# Designing a minibinder against MsrA

The target is peptide methionine sulfoxide reductase MsrA from Boudabousia.

Target sequence: MSTEKLYLAMGCFWGVEKAAKLLPGVHNTEVGYMGGHAENPTYTQVCTGLTGHAETVELEIDSDQIDTALQFFFENHDPTQVDGQGNDLGTQYRSVIFTSTKAAYEAALKWRQQAQEKLTAAGYGPVTTTIYGPNELPAFWPAEEYHQDYLAKNPGGYCPVHATGIKCG

Starting binder: RRLTRLESLRLIAEGRFEDILREHFPPDTPAYPRVLRRFIRMAQQEDGLTEEDLRRRLREMIREEQ

Predicted structure:
Amino acid sequence: MSTEKLYLAMGCFWGVEKAAKLLPGVHNTEVGYMGGHAENPTYTQVCTGLTGHAETVELEIDSDQIDTALQFFFENHDPTQVDGQGNDLGTQYRSVIFTSTKAAYEAALKWRQQAQEKLTAAGYGPVTTTIYGPNELPAFWPAEEYHQDYLAKNPGGYCPVHATGIKCG
Amino acid sequence: RRLTRLESLRLIAEGRFEDILREHFPPDTPAYPRVLRRFIRMAQQEDGLTEEDLRRRLREMIREEQ
């Protein structure tokens, strides 16, 4: 059974990591920063919005479960919001998929098109999700240890998730 | 001296106010990022604060957390 890395930026990474651990075929998650220009970024620096990084969850996932994760991605945040997710405003909360295989890249493009069609029919605007292929994959910067598994360590923690309610699959 | 939102955020990114946070919360405890995110969100929304205003607002948020 082969595994691969998939990187999902869909808002505050505390809630995304918690939800992603429940997906079939996910063997590991790590939260971090990706897609920006600052090296060795800190949580404080990323939170200001000045680094260009998105809050991102790295999944180690079975290759045959990529479509499940991509469906989860488009159904569990608002991918039409520019540079934000719900009340979390800033480029660090933008919608991004980074893929480590060509097959995952092609699947992500297909899911984005399907999501766009359904969201347009429901009255939403353009899907903003940027999708990176394996030849464009930037460095993933792990977040500080206390951010890993944050909501499991802190069950009373707060991380609102805003989904559109639109099913894409 | 009154700061733009960008100037306030740059001071925060430099770590200018984290000494105040560390006096009250270890950085590896939940209160630290909770207060920090609230502080940054305030700074993203308000022009015209002085550095003293920022320190006062942060201390208020810390007291509310405690």

All structures and binding effects here come from computation, not measurement.

## Variant 1

Problem: Asp28, in a binder loop, rests against the target's Tyr146. Is Asp28 to Phe a predicted upgrade or downgrade for binding?

Solution: A downgrade, so the starting binder remains the working design. Phe still meets Tyr146, but binder Glu18 stops packing against target Thr44. The bulky ring may shift how the binder sits.

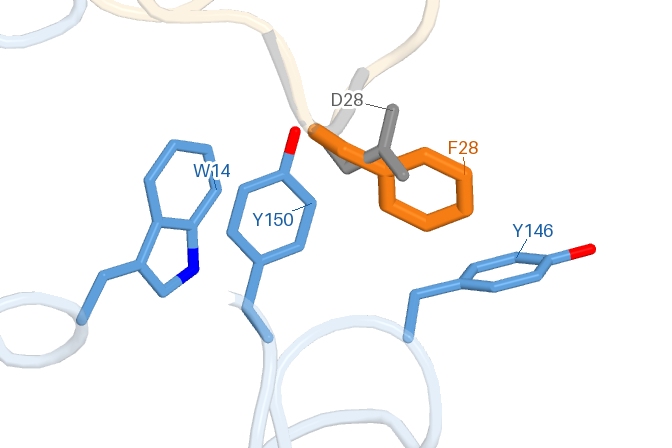
Asp28 to Phe near target Trp14, Tyr146 and Tyr150, with the old binder overlaid on the new pose (old side chain gray, new orange, target residues blue). Each close-up shows one of several predicted models, with close polar atoms joined by dashes; the text goes by what most predictions agree on, which may be fewer bonds.

## Variant 2

Problem: Leu9, in the binder's first helix, lies against target Thr48 and Leu50. Is Leu9 to His worth synthesizing for tighter binding?

Solution: No, it is predicted to bind far worse. The binder cannot be placed reliably on the target. A polar ring probably suits this largely nonpolar patch poorly.

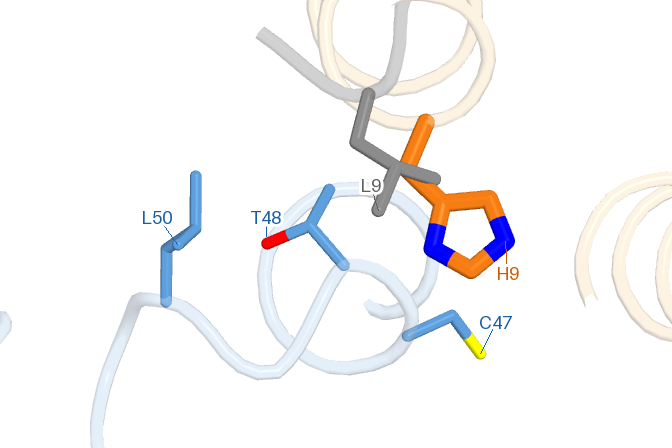
Leu9 to His, with target Cys47, Thr48 and Leu50.

## Variant 3

Problem: Arg41, in the binder's third helix, hydrogen-bonds to the backbone of target Asn87. Up, down or flat: predicted binding after Arg41 to Val?

Solution: Down. Val makes no lasting contact with the target, presumably because it has neither arginine's reach nor its hydrogen-bond donors.

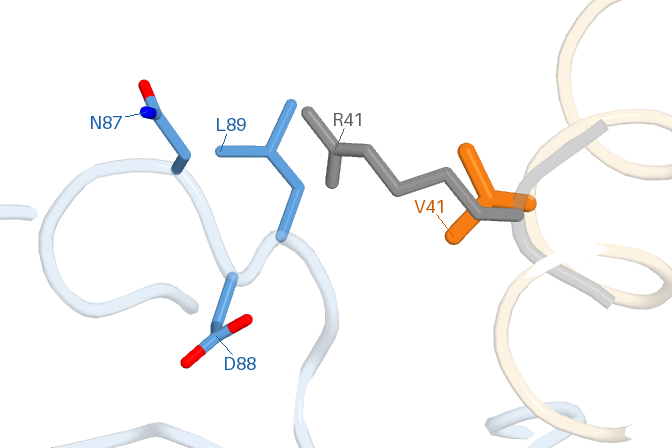
Arg41 to Val, with target Asn87, Asp88 and Leu89.

## Variant 4

Problem: The binder's Arg41, with its bond to target Asn87, now becomes Met. Answer with up, down or flat: how does this affect computed binding?

Solution: Down, sharply. Met only grazes Asn87, suggesting that length cannot replace a polar, charged tip. The contacts do not explain why it fares worse than Val.

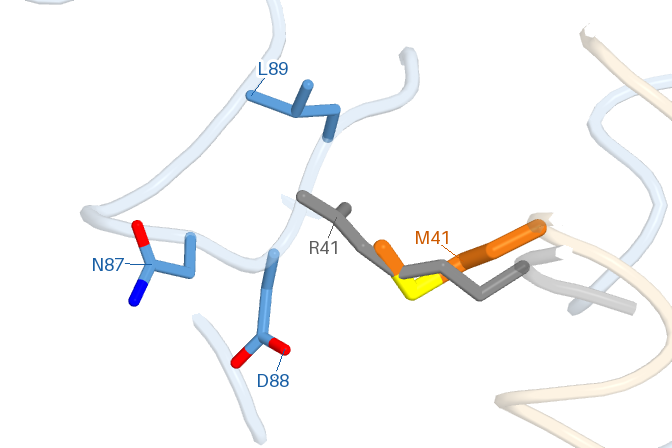
Arg41 to Met, beside target Asn87, Asp88 and Leu89.

## Variant 5

Problem: Ile12, in the binder's first helix, just brushes target Thr44 and Thr48. Assume Ile12 to Glu is introduced. Is binding predicted to drop?

Solution: Yes, steeply, and no trustworthy bound arrangement emerges. Despite its light contact, Ile12 may support the binder's fold or occupy a spot too sheltered for a charge.

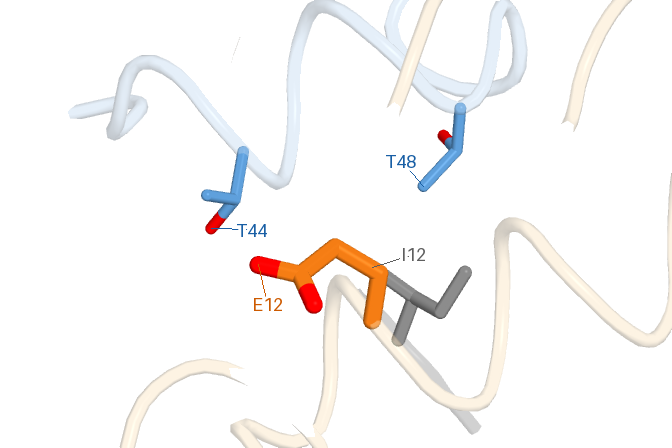
Ile12 to Glu, with target Thr44 and Thr48.

## Variant 6

Problem: Leu36, in the binder's third helix, nestles against target Tyr43 and Thr44. Does Leu36 to Met improve or worsen predicted binding?

Solution: It worsens it greatly, leaving the binder's placement uncertain. Both residues are hydrophobic, so leucine's branched shape may be what this site needs.

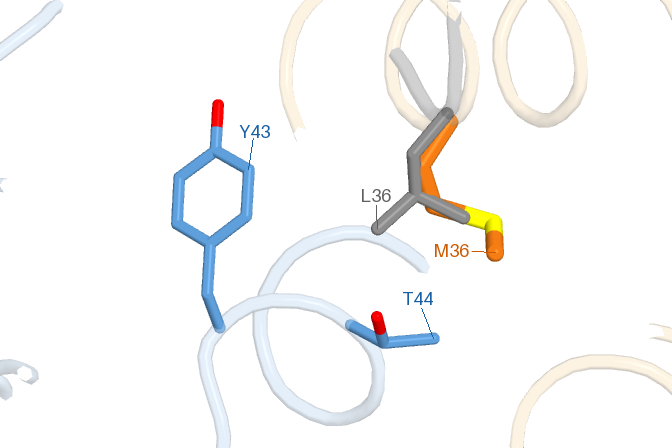
Leu36 to Met, with target Tyr43 and Thr44.

## Variant 7

Problem: Glu18, in the binder's second helix, hydrogen-bonds to target Thr44. For modelled binding, is Glu18 to Asp an upgrade or a downgrade?

Solution: A downgrade. Asp keeps the charge but has no stable hold on the target. One carbon shorter, it probably cannot reach the threonine.

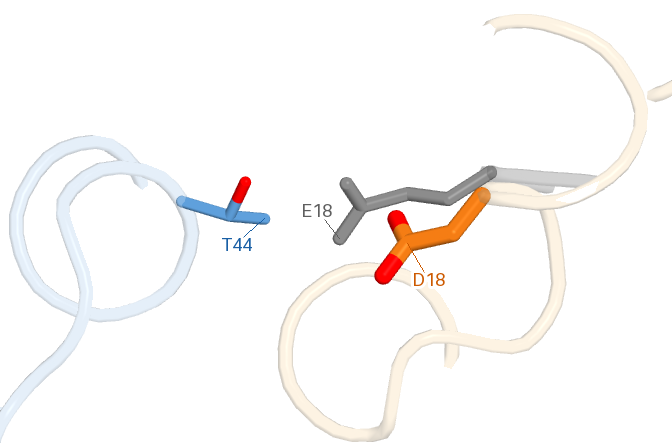
Glu18 to Asp, with target Thr44.

## Variant 8

Problem: Pro33, early in the binder's third helix, touches target Trp14, Tyr43 and Tyr146. If the goal is tighter binding, is Pro33 to His worth making?

Solution: Yes, it is predicted to bind better, and it becomes the working design. His meets Tyr43 and Tyr146, though not Trp14 in this model. Its flat, polar ring may complement the tyrosines better than proline does.

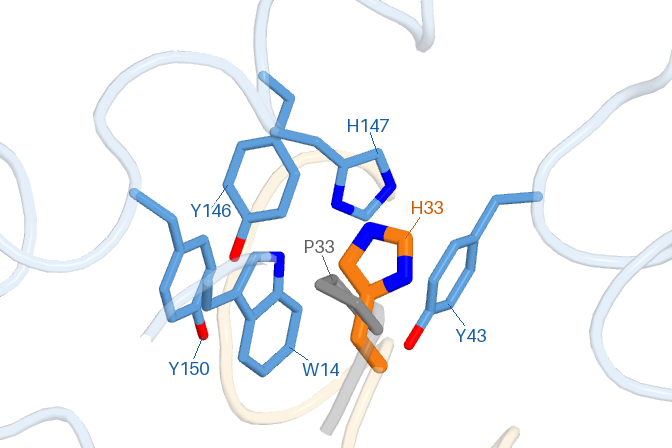
Pro33 to His, among target Trp14, Tyr43, Tyr146, His147 and Tyr150.

## Variant 9

Problem: In the binder's loop, Asp28 still lies against target Tyr146. Is expected binding up, down or flat after Asp28 to Asn?

Solution: Flat, so Asp stays. Asn is similar in size and keeps the Tyr146 contact, suggesting that the negative charge matters little.

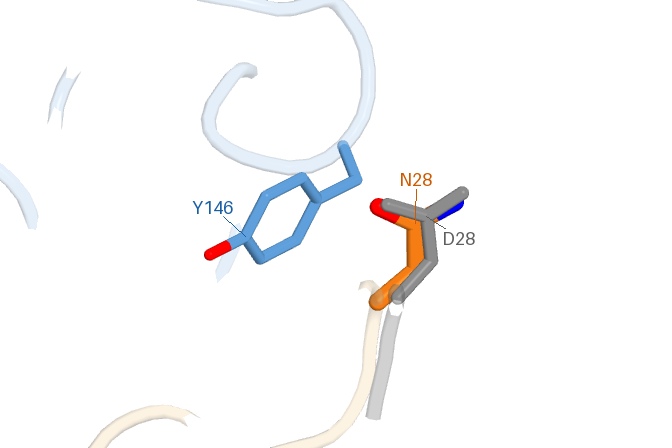
Asp28 to Asn, with target Tyr146.

## Variant 10

Problem: The binder's His33 contacts target Tyr43 and Tyr146. Answer with up, down or flat: what does His33 to Trp do to predicted binding?

Solution: Flat, and His is retained. Trp keeps both contacts and adds target His147. The site appears to accept either aromatic ring without rewarding the larger one.

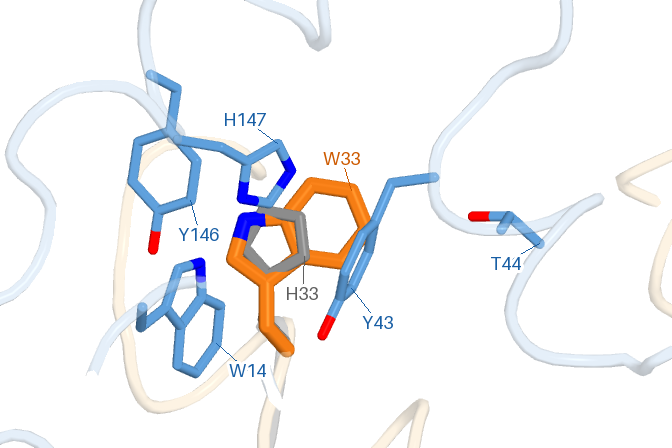
His33 to Trp, among target Trp14, Tyr43, Thr44, Tyr146 and His147.

## Variant 11

Problem: Ile40, in the binder's third helix, presses against target Cys47 and Thr48. Suppose Ile40 to Ser is introduced. Is binding predicted to fall?

Solution: Yes, by a lot. Ser reaches only Cys47, while binder Ile12 now settles against Thr48. The small polar side chain likely leaves a hydrophobic space underfilled.

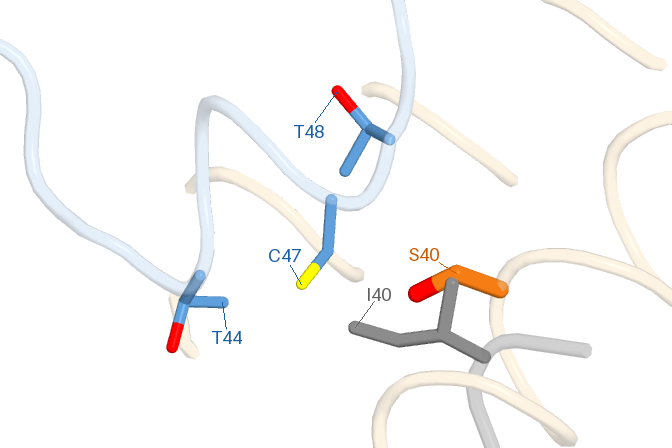
Ile40 to Ser, with target Thr44, Cys47 and Thr48.

## Variant 12

Problem: Again the binder's Ile40 lies against target Cys47 and Thr48. Does Ile40 to Val improve or worsen computed binding?

Solution: It worsens it, though less than Ser does. Val also keeps only Cys47, with binder Ile12 meeting Thr48, and binder Arg37 loses its hydrogen bond to target Tyr43. Nonpolar character seems to help, but so does isoleucine's extra carbon.

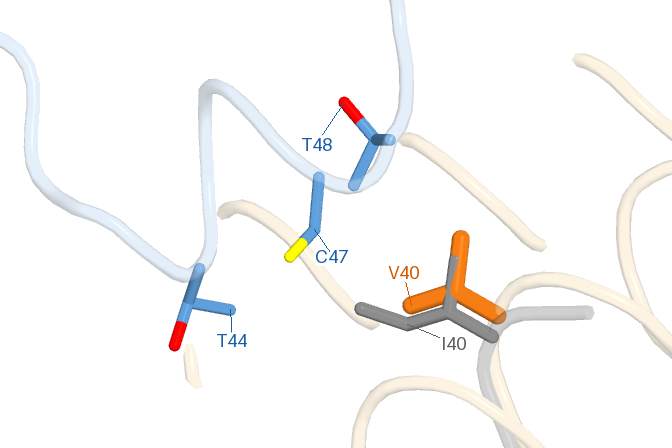
Ile40 to Val, beside target Thr44, Cys47 and Thr48.

## Variant 13

Problem: The binder's Glu18 accepts a hydrogen bond from target Thr44. Is Glu18 to Ala an upgrade or a downgrade in predicted binding?

Solution: A downgrade. Like Asp, Ala forms no persistent target contact. Together they suggest a need for a polar group on a sufficiently long side chain.

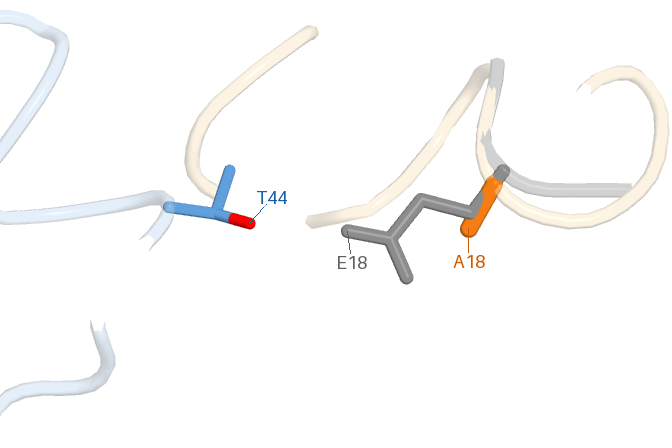
Glu18 to Ala, with target Thr44.

## Variant 14

Problem: Binder Asp28 sits against target Tyr146. Is Asp28 to Ser worth synthesizing for tighter binding?

Solution: Likely so: predicted binding improves, and Ser28 joins His33 in the working design. Ser touches the same tyrosine, so contacts alone do not explain the gain. With Phe worse and Asn level, a smaller side chain may simply fit better.

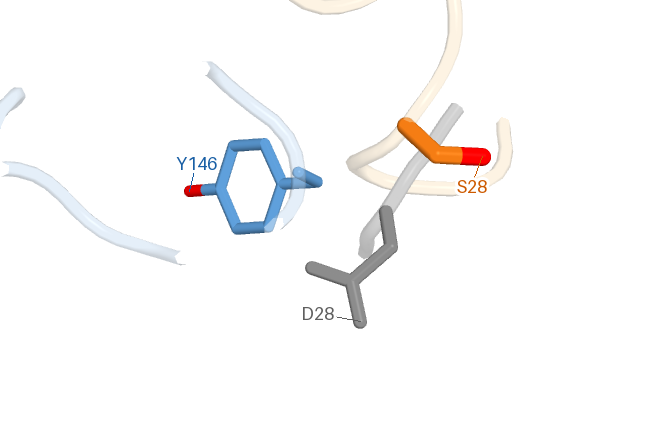
Asp28 to Ser, with target Tyr146.

## Variant 15

Problem: Binder Ile40 covers target Cys47 and Thr48. Up, down or flat: modelled binding after Ile40 to Glu?

Solution: Far down, with no dependable docking position. Burying a carboxylate here is probably costly, consistent with the hydrophobic preference suggested by Ser and Val.

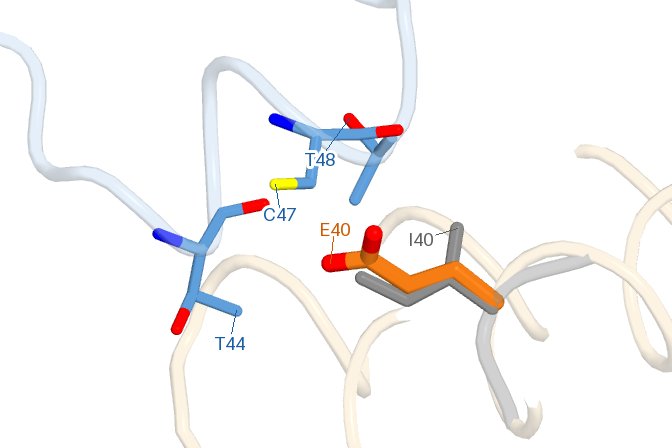
Ile40 to Glu near target Thr44, Cys47 and Thr48, with the variant overlaid on the earlier design's pose.

## Variant 16

Problem: Pro27, in the binder's loop, only skims target Tyr146. Answer with up, down or flat: how does Pro27 to Glu affect predicted binding?

Solution: Up, and the substitution enters the working design. Glu lies against Tyr146 and hydrogen-bonds to it. The gain likely comes from a longer side chain whose carboxylate can accept a bond, as proline's ring cannot.

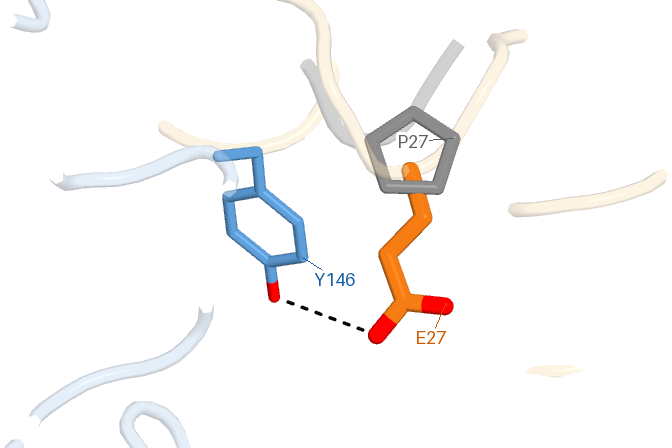
Pro27 to Glu, with target Tyr146.

## The final design

The best design carries Pro33 to His, Asp28 to Ser and Pro27 to Glu. It is predicted to bind far better than the starting binder, with a confidently modelled interface.

Final binder: RRLTRLESLRLIAEGRFEDILREHFPESTPAYHRVLRRFIRMAQQEDGLTEEDLRRRLREMIREEQ

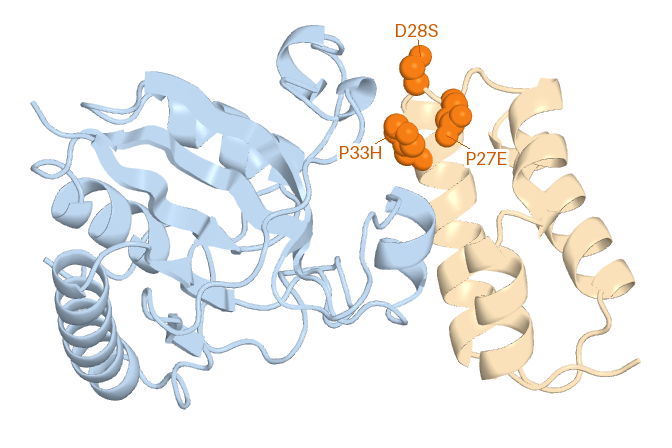
The whole final complex, with the target pale blue, the binder pale orange and the substituted side chains as orange spheres.

## What this target wants from a binder

At the target's aromatic cluster, the predictions favor a ring at binder position 33, with His and Trp about equal. In the final model, His33 touches target Trp14, Tyr43, Tyr146, His147 and Tyr150, and hydrogen-bonds to Tyr150. Beside target Tyr146, they favor a hydrogen-bonding Glu at binder position 27 and a small Ser at 28, where bulky Phe is best avoided.

Along the target's stretch from Tyr43 to Leu50, they favor branched hydrophobic binder residues: Leu9, Ile12, Leu36 and Ile40. Polar or charged replacements at 9, 12 and 40 are heavily penalized, and even conservative changes at 36 and 40 lower predicted binding.

Among polar binder residues, they favor Glu18, long enough to reach target Thr44, and Arg41 over nonpolar alternatives, although its bond to target Asn87 is not evident in the final model. Binder Arg37 forms a salt bridge with target Asp88 and a hydrogen bond with Tyr93, but it is never substituted, so its importance remains untested.